# Fitting a helical minibinder to a PAS domain surface

A surface built from helices, strands and loops poses a mixed chemical problem. Its exposed hydrocarbon needs covering, but among those patches lie hydroxyls, charges and backbone groups that are costly to take out of water. The target here, a PAS domain-containing protein from Sporomusaceae, presents such a surface to a 94-residue minibinder.

Target sequence: MIDSKIIDSFHLMWGNFPEPVCLINKNREILAVNQASRKIGREPGVRCIDFGTPEQHKNCLANKALASQKTTYSKSQAGDKEIIGYWVTVPGHPDIYVHFGIGVTIDYNQPCEGC

Starting binder: HDEDDEDDDEDDEEDAELSEAFAERLLSPNMMDAFRKMARLGRKLQAEGKPEDKEAIAMLKATFRILRRAARRFGKTGKPEYREKFREMLRILS

Folding the sequences together gives this model.
């Protein structure tokens, strides 16, 4: 069951943030997305795990963030562009995290590197 | 110590350099406005101290922690012209 207060807080904080941001639970269900995410085709109710292979999910930085309760990040390269993804834990809510990236091009419909 | 309980792991960062494109995007007018809005929200919620705002405050604190860490790293290693902008980012997120 999703606490509507955390959903409201996500939208209040991230709604107009210029980069795509998603609120995701431990089962990789997207609980909320901001406006920038909707513009690139992200929607609540979809699991990010559904976009990757099982092999890609075994080394999931989201799992590491949830288990450690410390934010994880990775730097990756898409062609000549650098992308940094963050999996930010939420104190008091060990089963959810905020996922966002900063970069020229981030495709959150591709397999999650940390998922 | 002006940090939360988590210390910065300055030697644990990946050996990857952070690009100027990332810094410019982080310091864009739209991003800085977003940081100001989040900081204002955080101050408002903390001043009101309502128990029902505990989750929003926790989310803000976690996010500000990582953004401040990024600003400090770029302020140390970035070009001098970005240094003052990252100091402003740190003031906004304090």
């Amino acid at each position: 069951m999703i606490d509507s207060k955390i959903i409201d807080s996500f939208h209040l904080m991230w709604g107009n943030f210029p980069e795509p941001v998603c609120l995701i639970n431990k089962n990789r269900e997207i609980l909320a997305v901001n406006q920038a995410s909707r513009k690139i085709g992200r929607e609540p109710g979809v699991r990010c795990i559904d976009f990757g292979t099982p092999e890609q999910h075994k080394n999931c930085l989201a799992n590491k963030a949830l288990a450690s309760q410390k934010t994880t990040y990775s730097k990756s390269q898409a062609g000549d562009k650098e992308i940094i993804g963050y999996w930010v834990t939420v104190p008091g809510h060990p089963d959810i995290y905020v996922h966002f990236g900063i970069g020229v091009t981030i495709d959150y419909n591709q397999p999650c590197e940390g998922c | 110590h002006d940090e939360d309980d988590e210390d910065d792991d300055e030697d644990d960062e990946e050996d990857a350099e952070l690009s100027e494109a990332f810094a410019e995007r982080l310091l864009s007018p739209n991003m800085m406005d977003a940081f100001r809005k989040m900081a204002r929200l955080g101050r408002k919620l903390q001043a009101e101290g309502k128990p029902e705002d505990k989750e929003a405050i926790a989310m803000l604190k976690a996010t500000f922690r990582i953004l401040r860490r990024a600003a400090r790293r770029f302020g140390k290693t970035g070009k001098p012209e970005y240094r003052e902008k990252f100091r402003e980012m740190l003031r906004i997120l304090s």

At the start, binder helix 2 lies against target Ile84 and Ile102, helix 3 covers target Phe17 and Pro18, and helix 4 runs from target Ile6 to Tyr86. Each design makes replacements in the baseline, the best sequence so far. Every structure and outcome reflects a computed view of the interface, not a laboratory measurement.

## 1. A16Q

With A16Q, in a binder loop, the design ranks level with the start, which remains the baseline. Neither alanine nor glutamine makes a lasting contact here, so the added amide apparently finds no partner.

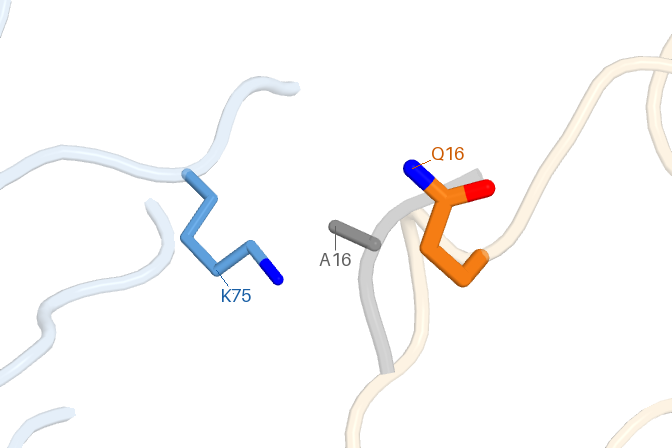
A16Q near target Lys75, with the old side chain gray, the new one orange and the target blue. These views use one predicted model apiece and draw its polar contacts as dashes; the discussion ignores those that don't recur across predictions.

## 2. A70H

The helix 4 replacement A70H is predicted to boost binding and enters the baseline. Binder Ala70 only grazes target Tyr86, whereas histidine rests against target Tyr73 and Tyr86 and hydrogen-bonds to the latter. A polar ring plausibly suits tyrosines, which offer both an aromatic face and a hydroxyl. The gain comes even though binder Ser19 and Arg25 lose polar contacts.

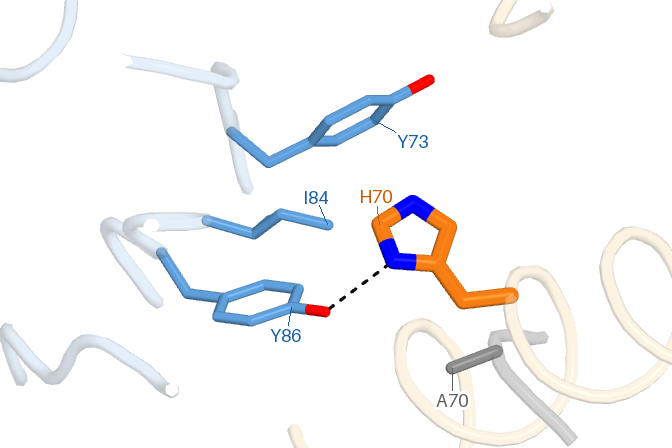
A70H with target Tyr73, Ile84 and Tyr86.

## 3. D4Q, F22Y and T63K

Combining D4Q, F22Y and T63K gives a design that scores far below the baseline and is discarded. It cannot be placed reliably on the target, so only the old contacts offer clues. Binder Thr63 sits against target Met13, Trp14 and Phe100, where lysine would probably bury a charge. Yet F22Y also adds a hydroxyl beside target Ile84 and Ile102, and no replacement is tested alone.

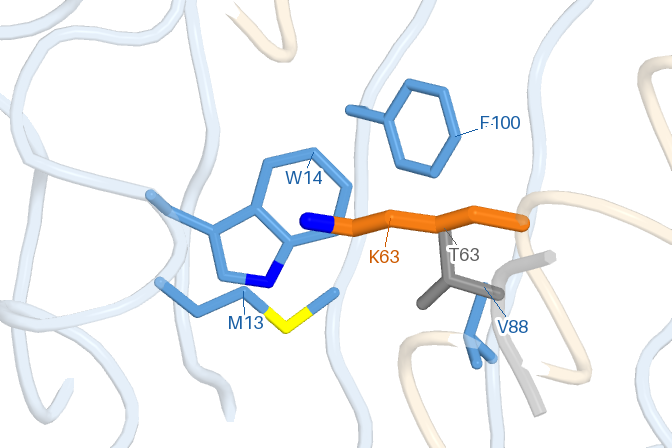
T63K laid onto the earlier pose, with target Met13, Trp14, Val88 and Phe100.

## 4. M38L, E52Y and H70N

Together, M38L, E52Y and H70N are expected to reduce affinity, and the baseline stands. In helix 3, Leu38 keeps target Met13 and Phe17 but loses Trp14. Binder Asn70 still hydrogen-bonds to target Tyr86 but no longer lies against it. These losses may outweigh the new contacts of binder Tyr52 with target Lys5 and Asp8.

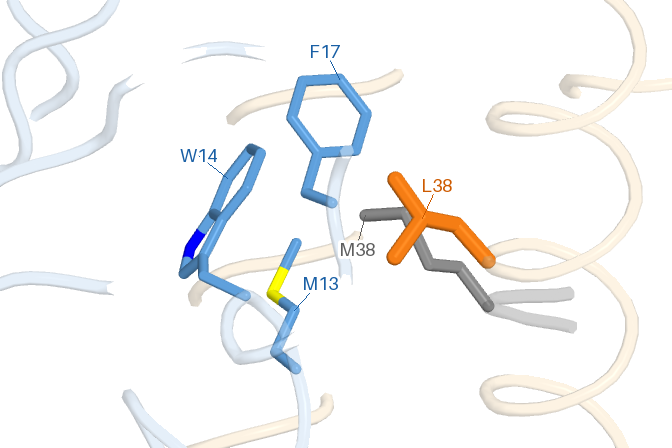
M38L beside target Met13, Trp14 and Phe17.

## 5. A16M, E55D and T63A

The design carrying A16M, E55D and T63A ranks higher and becomes the baseline. Binder Met16 reaches from its loop to target Tyr73. In helix 4, Asp55 preserves the hydrogen bond to target His93, touches Ile6 and, in this model, avoids the like charge of target Asp3. The smaller binder Ala63 retains only target Trp14. Any of the three could contribute.

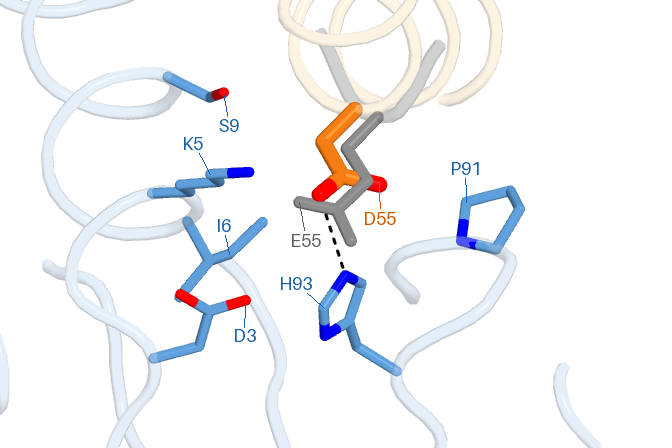
E55D among target Asp3, Ile6, Pro91 and His93.

## 6. A34I, A62L and L67M

A34I, A62L and L67M make a poorer predicted binder and are not kept. Binder Ile34 adds target Phe17 to its contact with Pro18, binder Leu62 settles against target Pro91, and binder Met67 meets target Tyr86 as leucine does. Binder Arg25 loses a hydrogen bond to the backbone of target Gly103, but the contacts do not clearly explain the decline.

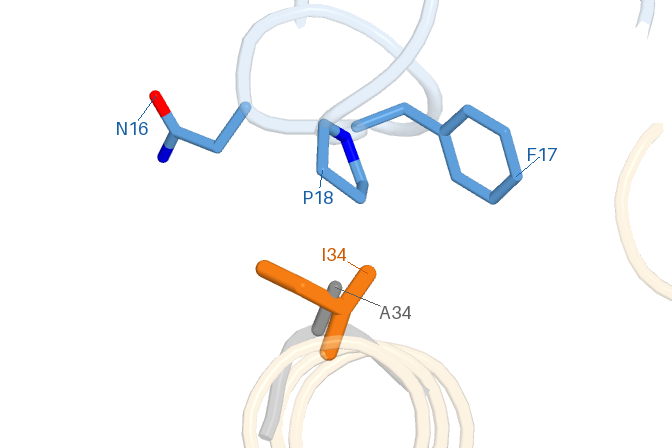
A34I with target Asn16, Phe17 and Pro18.

## 7. I66A

On its own, I66A is predicted to diminish binding, so isoleucine stays. From helix 4, its branched side chain spans target Thr71, Tyr73 and Tyr86, while alanine scarcely reaches Thr71. The likely cost is the loss of nonpolar cover over the tyrosines.

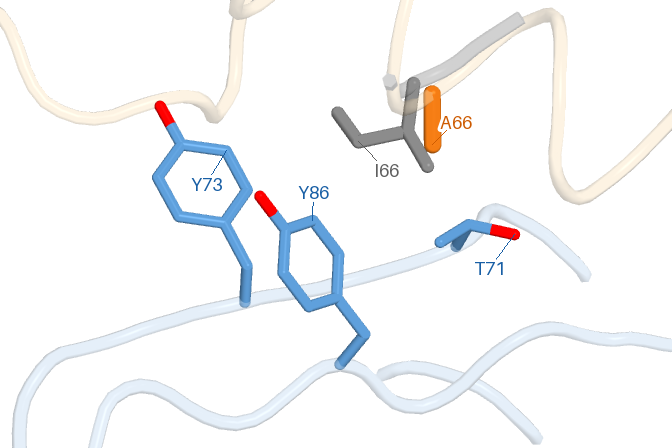
I66A facing target Thr71, Tyr73 and Tyr86.

## 8. M16I, E20D and R73K

With M16I, E20D and R73K, the design scores about the same as the baseline, which is retained. Binder Ile16 holds target Tyr73 and adds Ile84, suggesting that this loop position accepts more than one hydrophobic shape. The other replacements conserve charge at positions that do not engage the target.

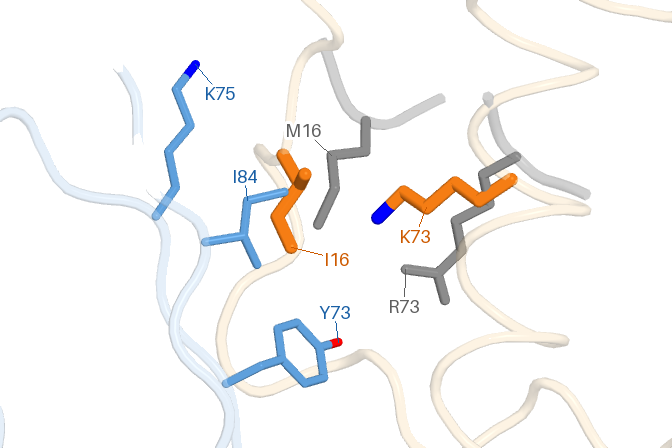
M16I and R73K with target Tyr73, Lys75 and Ile84.

## 9. E3D, E13M, R25Y and L45A

E3D, E13M, R25Y and L45A leave the ranking essentially unchanged and are not adopted. In helix 2, Arg25 forms a salt bridge with target Glu19. Tyrosine instead hydrogen-bonds to target Glu19 and Thr105 and leans on Ile102 and Ile106. Binder Met13 rests on target Tyr73, while binder Ala45 gives up a marginal contact. The gains and losses may simply cancel.

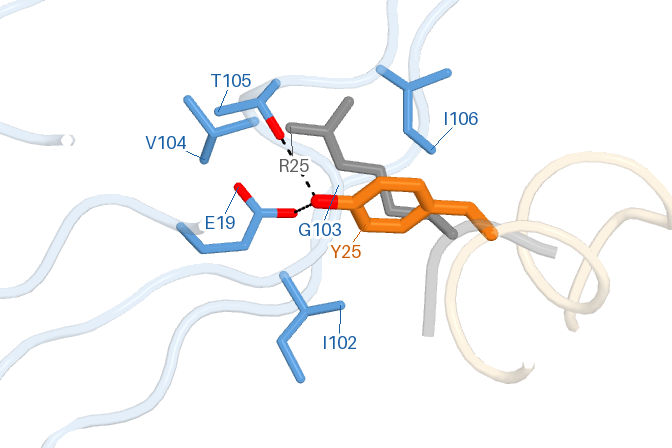
R25Y with target Glu19 and the stretch from Ile102 to Ile106.

## 10. A58Y

A58Y, in helix 4, scores on a par with the baseline, and alanine is kept. Both side chains touch only target Pro91. Aromatic rings often pair well with proline, but here the extra surface brings no evident benefit.

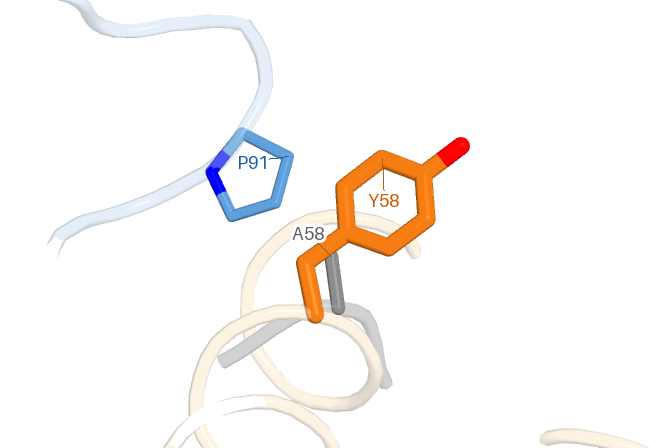
A58Y beside target Pro91.

## 11. H70L

The single replacement H70L ranks lower and is dropped. Leucine remains against target Tyr86 but cannot hydrogen-bond to it, and both position 70 and binder Ile66 lose touch with target Tyr73. Nonpolar bulk alone seems a poor substitute for histidine's flat, polar ring.

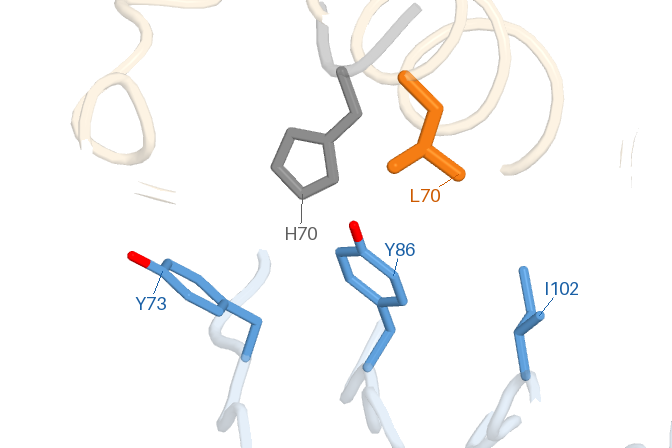
H70L with target Tyr73, Tyr86 and Ile102.

## 12. L18K, F35I, M59L and H70F

L18K, F35I, M59L and H70F yield a far poorer predicted binder, leaving the baseline in place. Binder Lys18 loses leucine's contact with target Ile84, and binder Ile35 no longer reaches target Phe17. Binder Phe70 picks up target Ile102 but forfeits Tyr73 and the hydrogen bond to Tyr86. Binder Leu59 stays well surrounded, exchanging target Val98 for Ser9 and Met13. The damage may be spread over several positions.

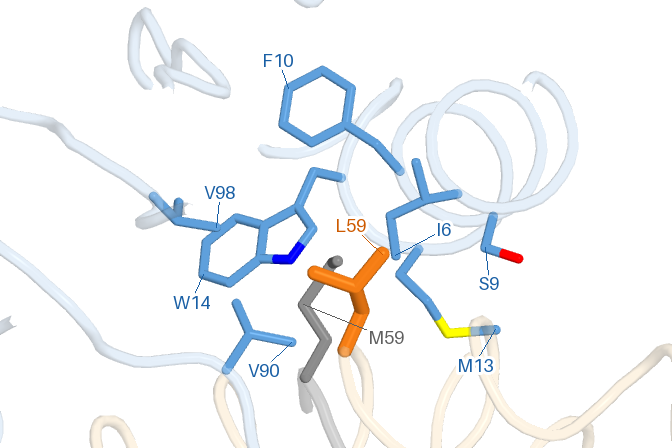
M59L amid target Ile6, Ser9, Phe10, Met13, Val90 and Val98.

## 13. D4N

D4N is expected to leave affinity much as it is, and the baseline does not change. This helix 1 position has no persistent target contact as either acid or amide, which is consistent with its charge mattering little.

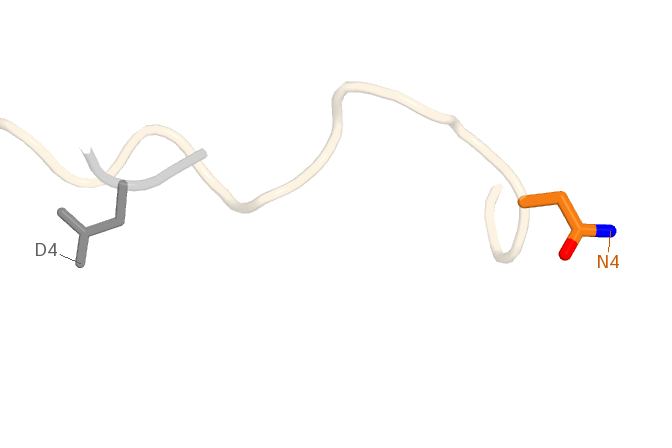
D4N with the old binder laid onto the new pose and no target residue near enough to draw.

## 14. L18R, D55G and M59Q

The design with L18R, D55G and M59Q ranks much lower and is set aside. Binder Arg18 loses target Ile84, and binder Gly55 has no side chain to bond with target His93. Binder Gln59 keeps methionine's neighbors, target Ile6, Phe10, Val90 and Val98, and adds hydrogen bonds to target Trp14 and the Ile6 backbone. Those bonds may not repay the cost of desolvating an amide in so oily a pocket, though the other replacements could matter as much.

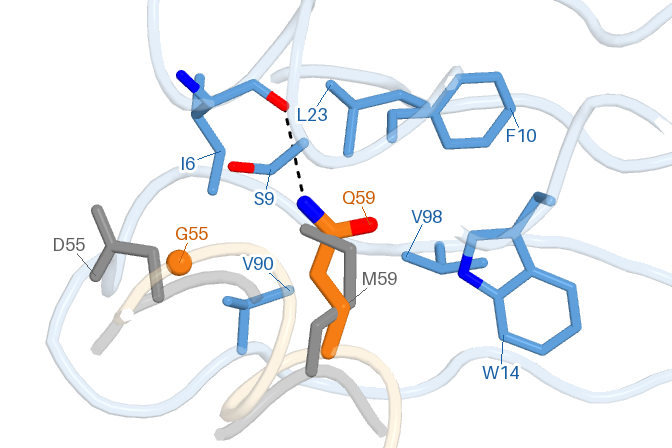
M59Q and D55G with target Ile6, Ser9, Phe10, Trp14, Val90 and Val98.

## 15. E10D, N30E, M38Q and K76R

As a group, E10D, N30E, M38Q and K76R are expected to enhance affinity, and all join the baseline. In helix 3, Gln38 gives up target Trp14 but stays against Phe17 and hydrogen-bonds to the backbone of target Met13. Binder Glu30 sits more fully on target Pro18 than asparagine does. Binder positions 10 and 76 remain out of steady contact, making the helix 3 pair the likelier cause, although neither is isolated.

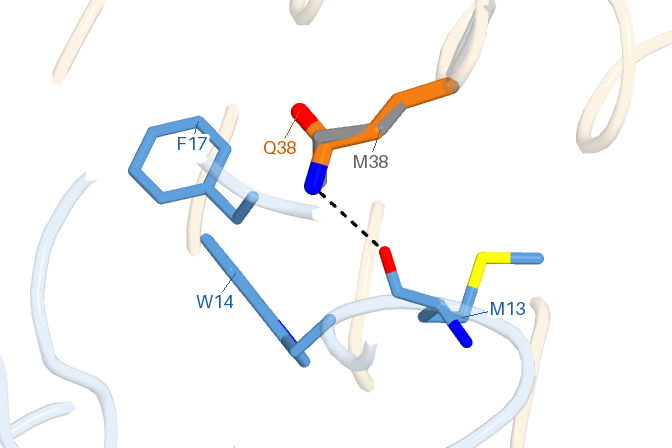
M38Q with target Met13, Trp14 and Phe17.

## 16. E30N, A34F, D55E and A56P

With E30N, A34F, D55E and A56P, the design scores below the baseline and is not retained. Binder Phe34 extends to target Trp14 and Asn16, while the other replaced positions keep their partners. Nearby, binder Phe35 loses target Phe17 and binder Leu26 loses target Ile102. The large ring may displace its neighbors, and proline may strain helix 4.

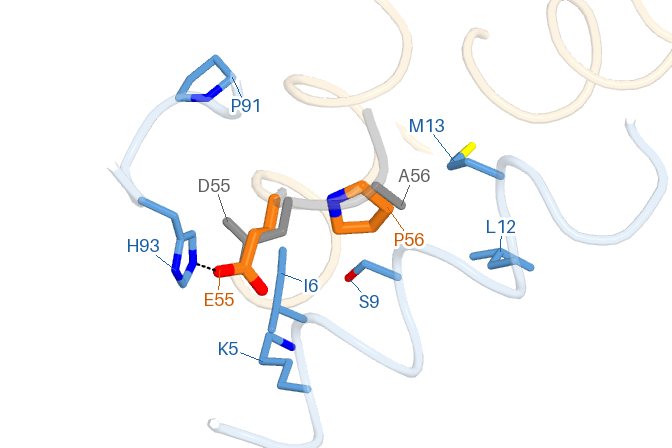
D55E and A56P near target Ile6, Ser9, Met13 and His93.

## What this target asks of a binder

Design 15 is the best overall and ranks far higher than the start, with a confidently predicted interface. It carries E10D, A16M, N30E, M38Q, E55D, T63A, A70H and K76R.

Final binder: HDEDDEDDDDDDEEDMELSEAFAERLLSPEMMDAFRKQARLGRKLQAEGKPEDKDAIAMLKAAFRILRRHARRFGRTGKPEYREKFREMLRILS

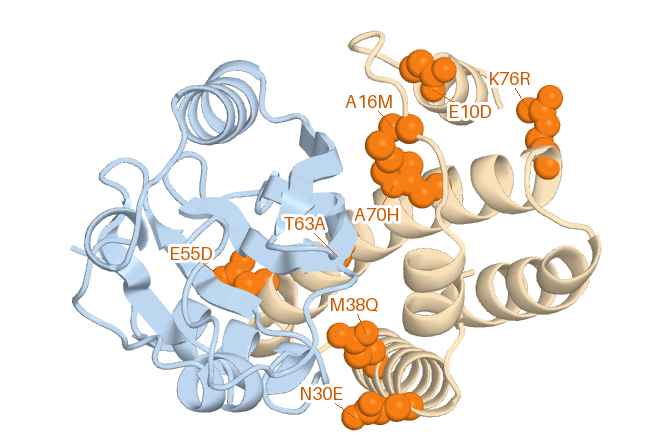
The final complex, with the target pale blue, the binder pale orange and side chains that differ from the start as orange spheres.

The predictions favor close nonpolar cover with a few well-placed polar groups. The clearest evidence, from single replacements, concerns target Tyr73 and Tyr86. They are best served by a substantial hydrophobic side chain at binder position 66, here isoleucine, and by His70, which both lies against the rings and makes a hydrogen bond.

Grouped replacements support more tentative preferences. In helix 4, these are Met59 in the pocket around target Phe10, a small Ala63 against target Trp14, and Asp55 bonding to target His93. In helix 3, they are Phe35 on target Phe17, Glu30 on target Pro18, and Gln38 reaching the target backbone. A hydrophobic residue at binder position 16 adds cover over target Tyr73, while binder Phe22 covers target Ile84 and Ile102.

The predictions disfavor trimming binder Ile66 or exchanging His70 for leucine. They also disfavor combinations that put charge at binder positions 18 or 63, an amide at 59, bulk at 34, or glycine or proline at 55 and 56, respectively. Conservative replacements away from the interface appear to offer little, and a side chain that touches more of the target does not necessarily make a better predicted binder.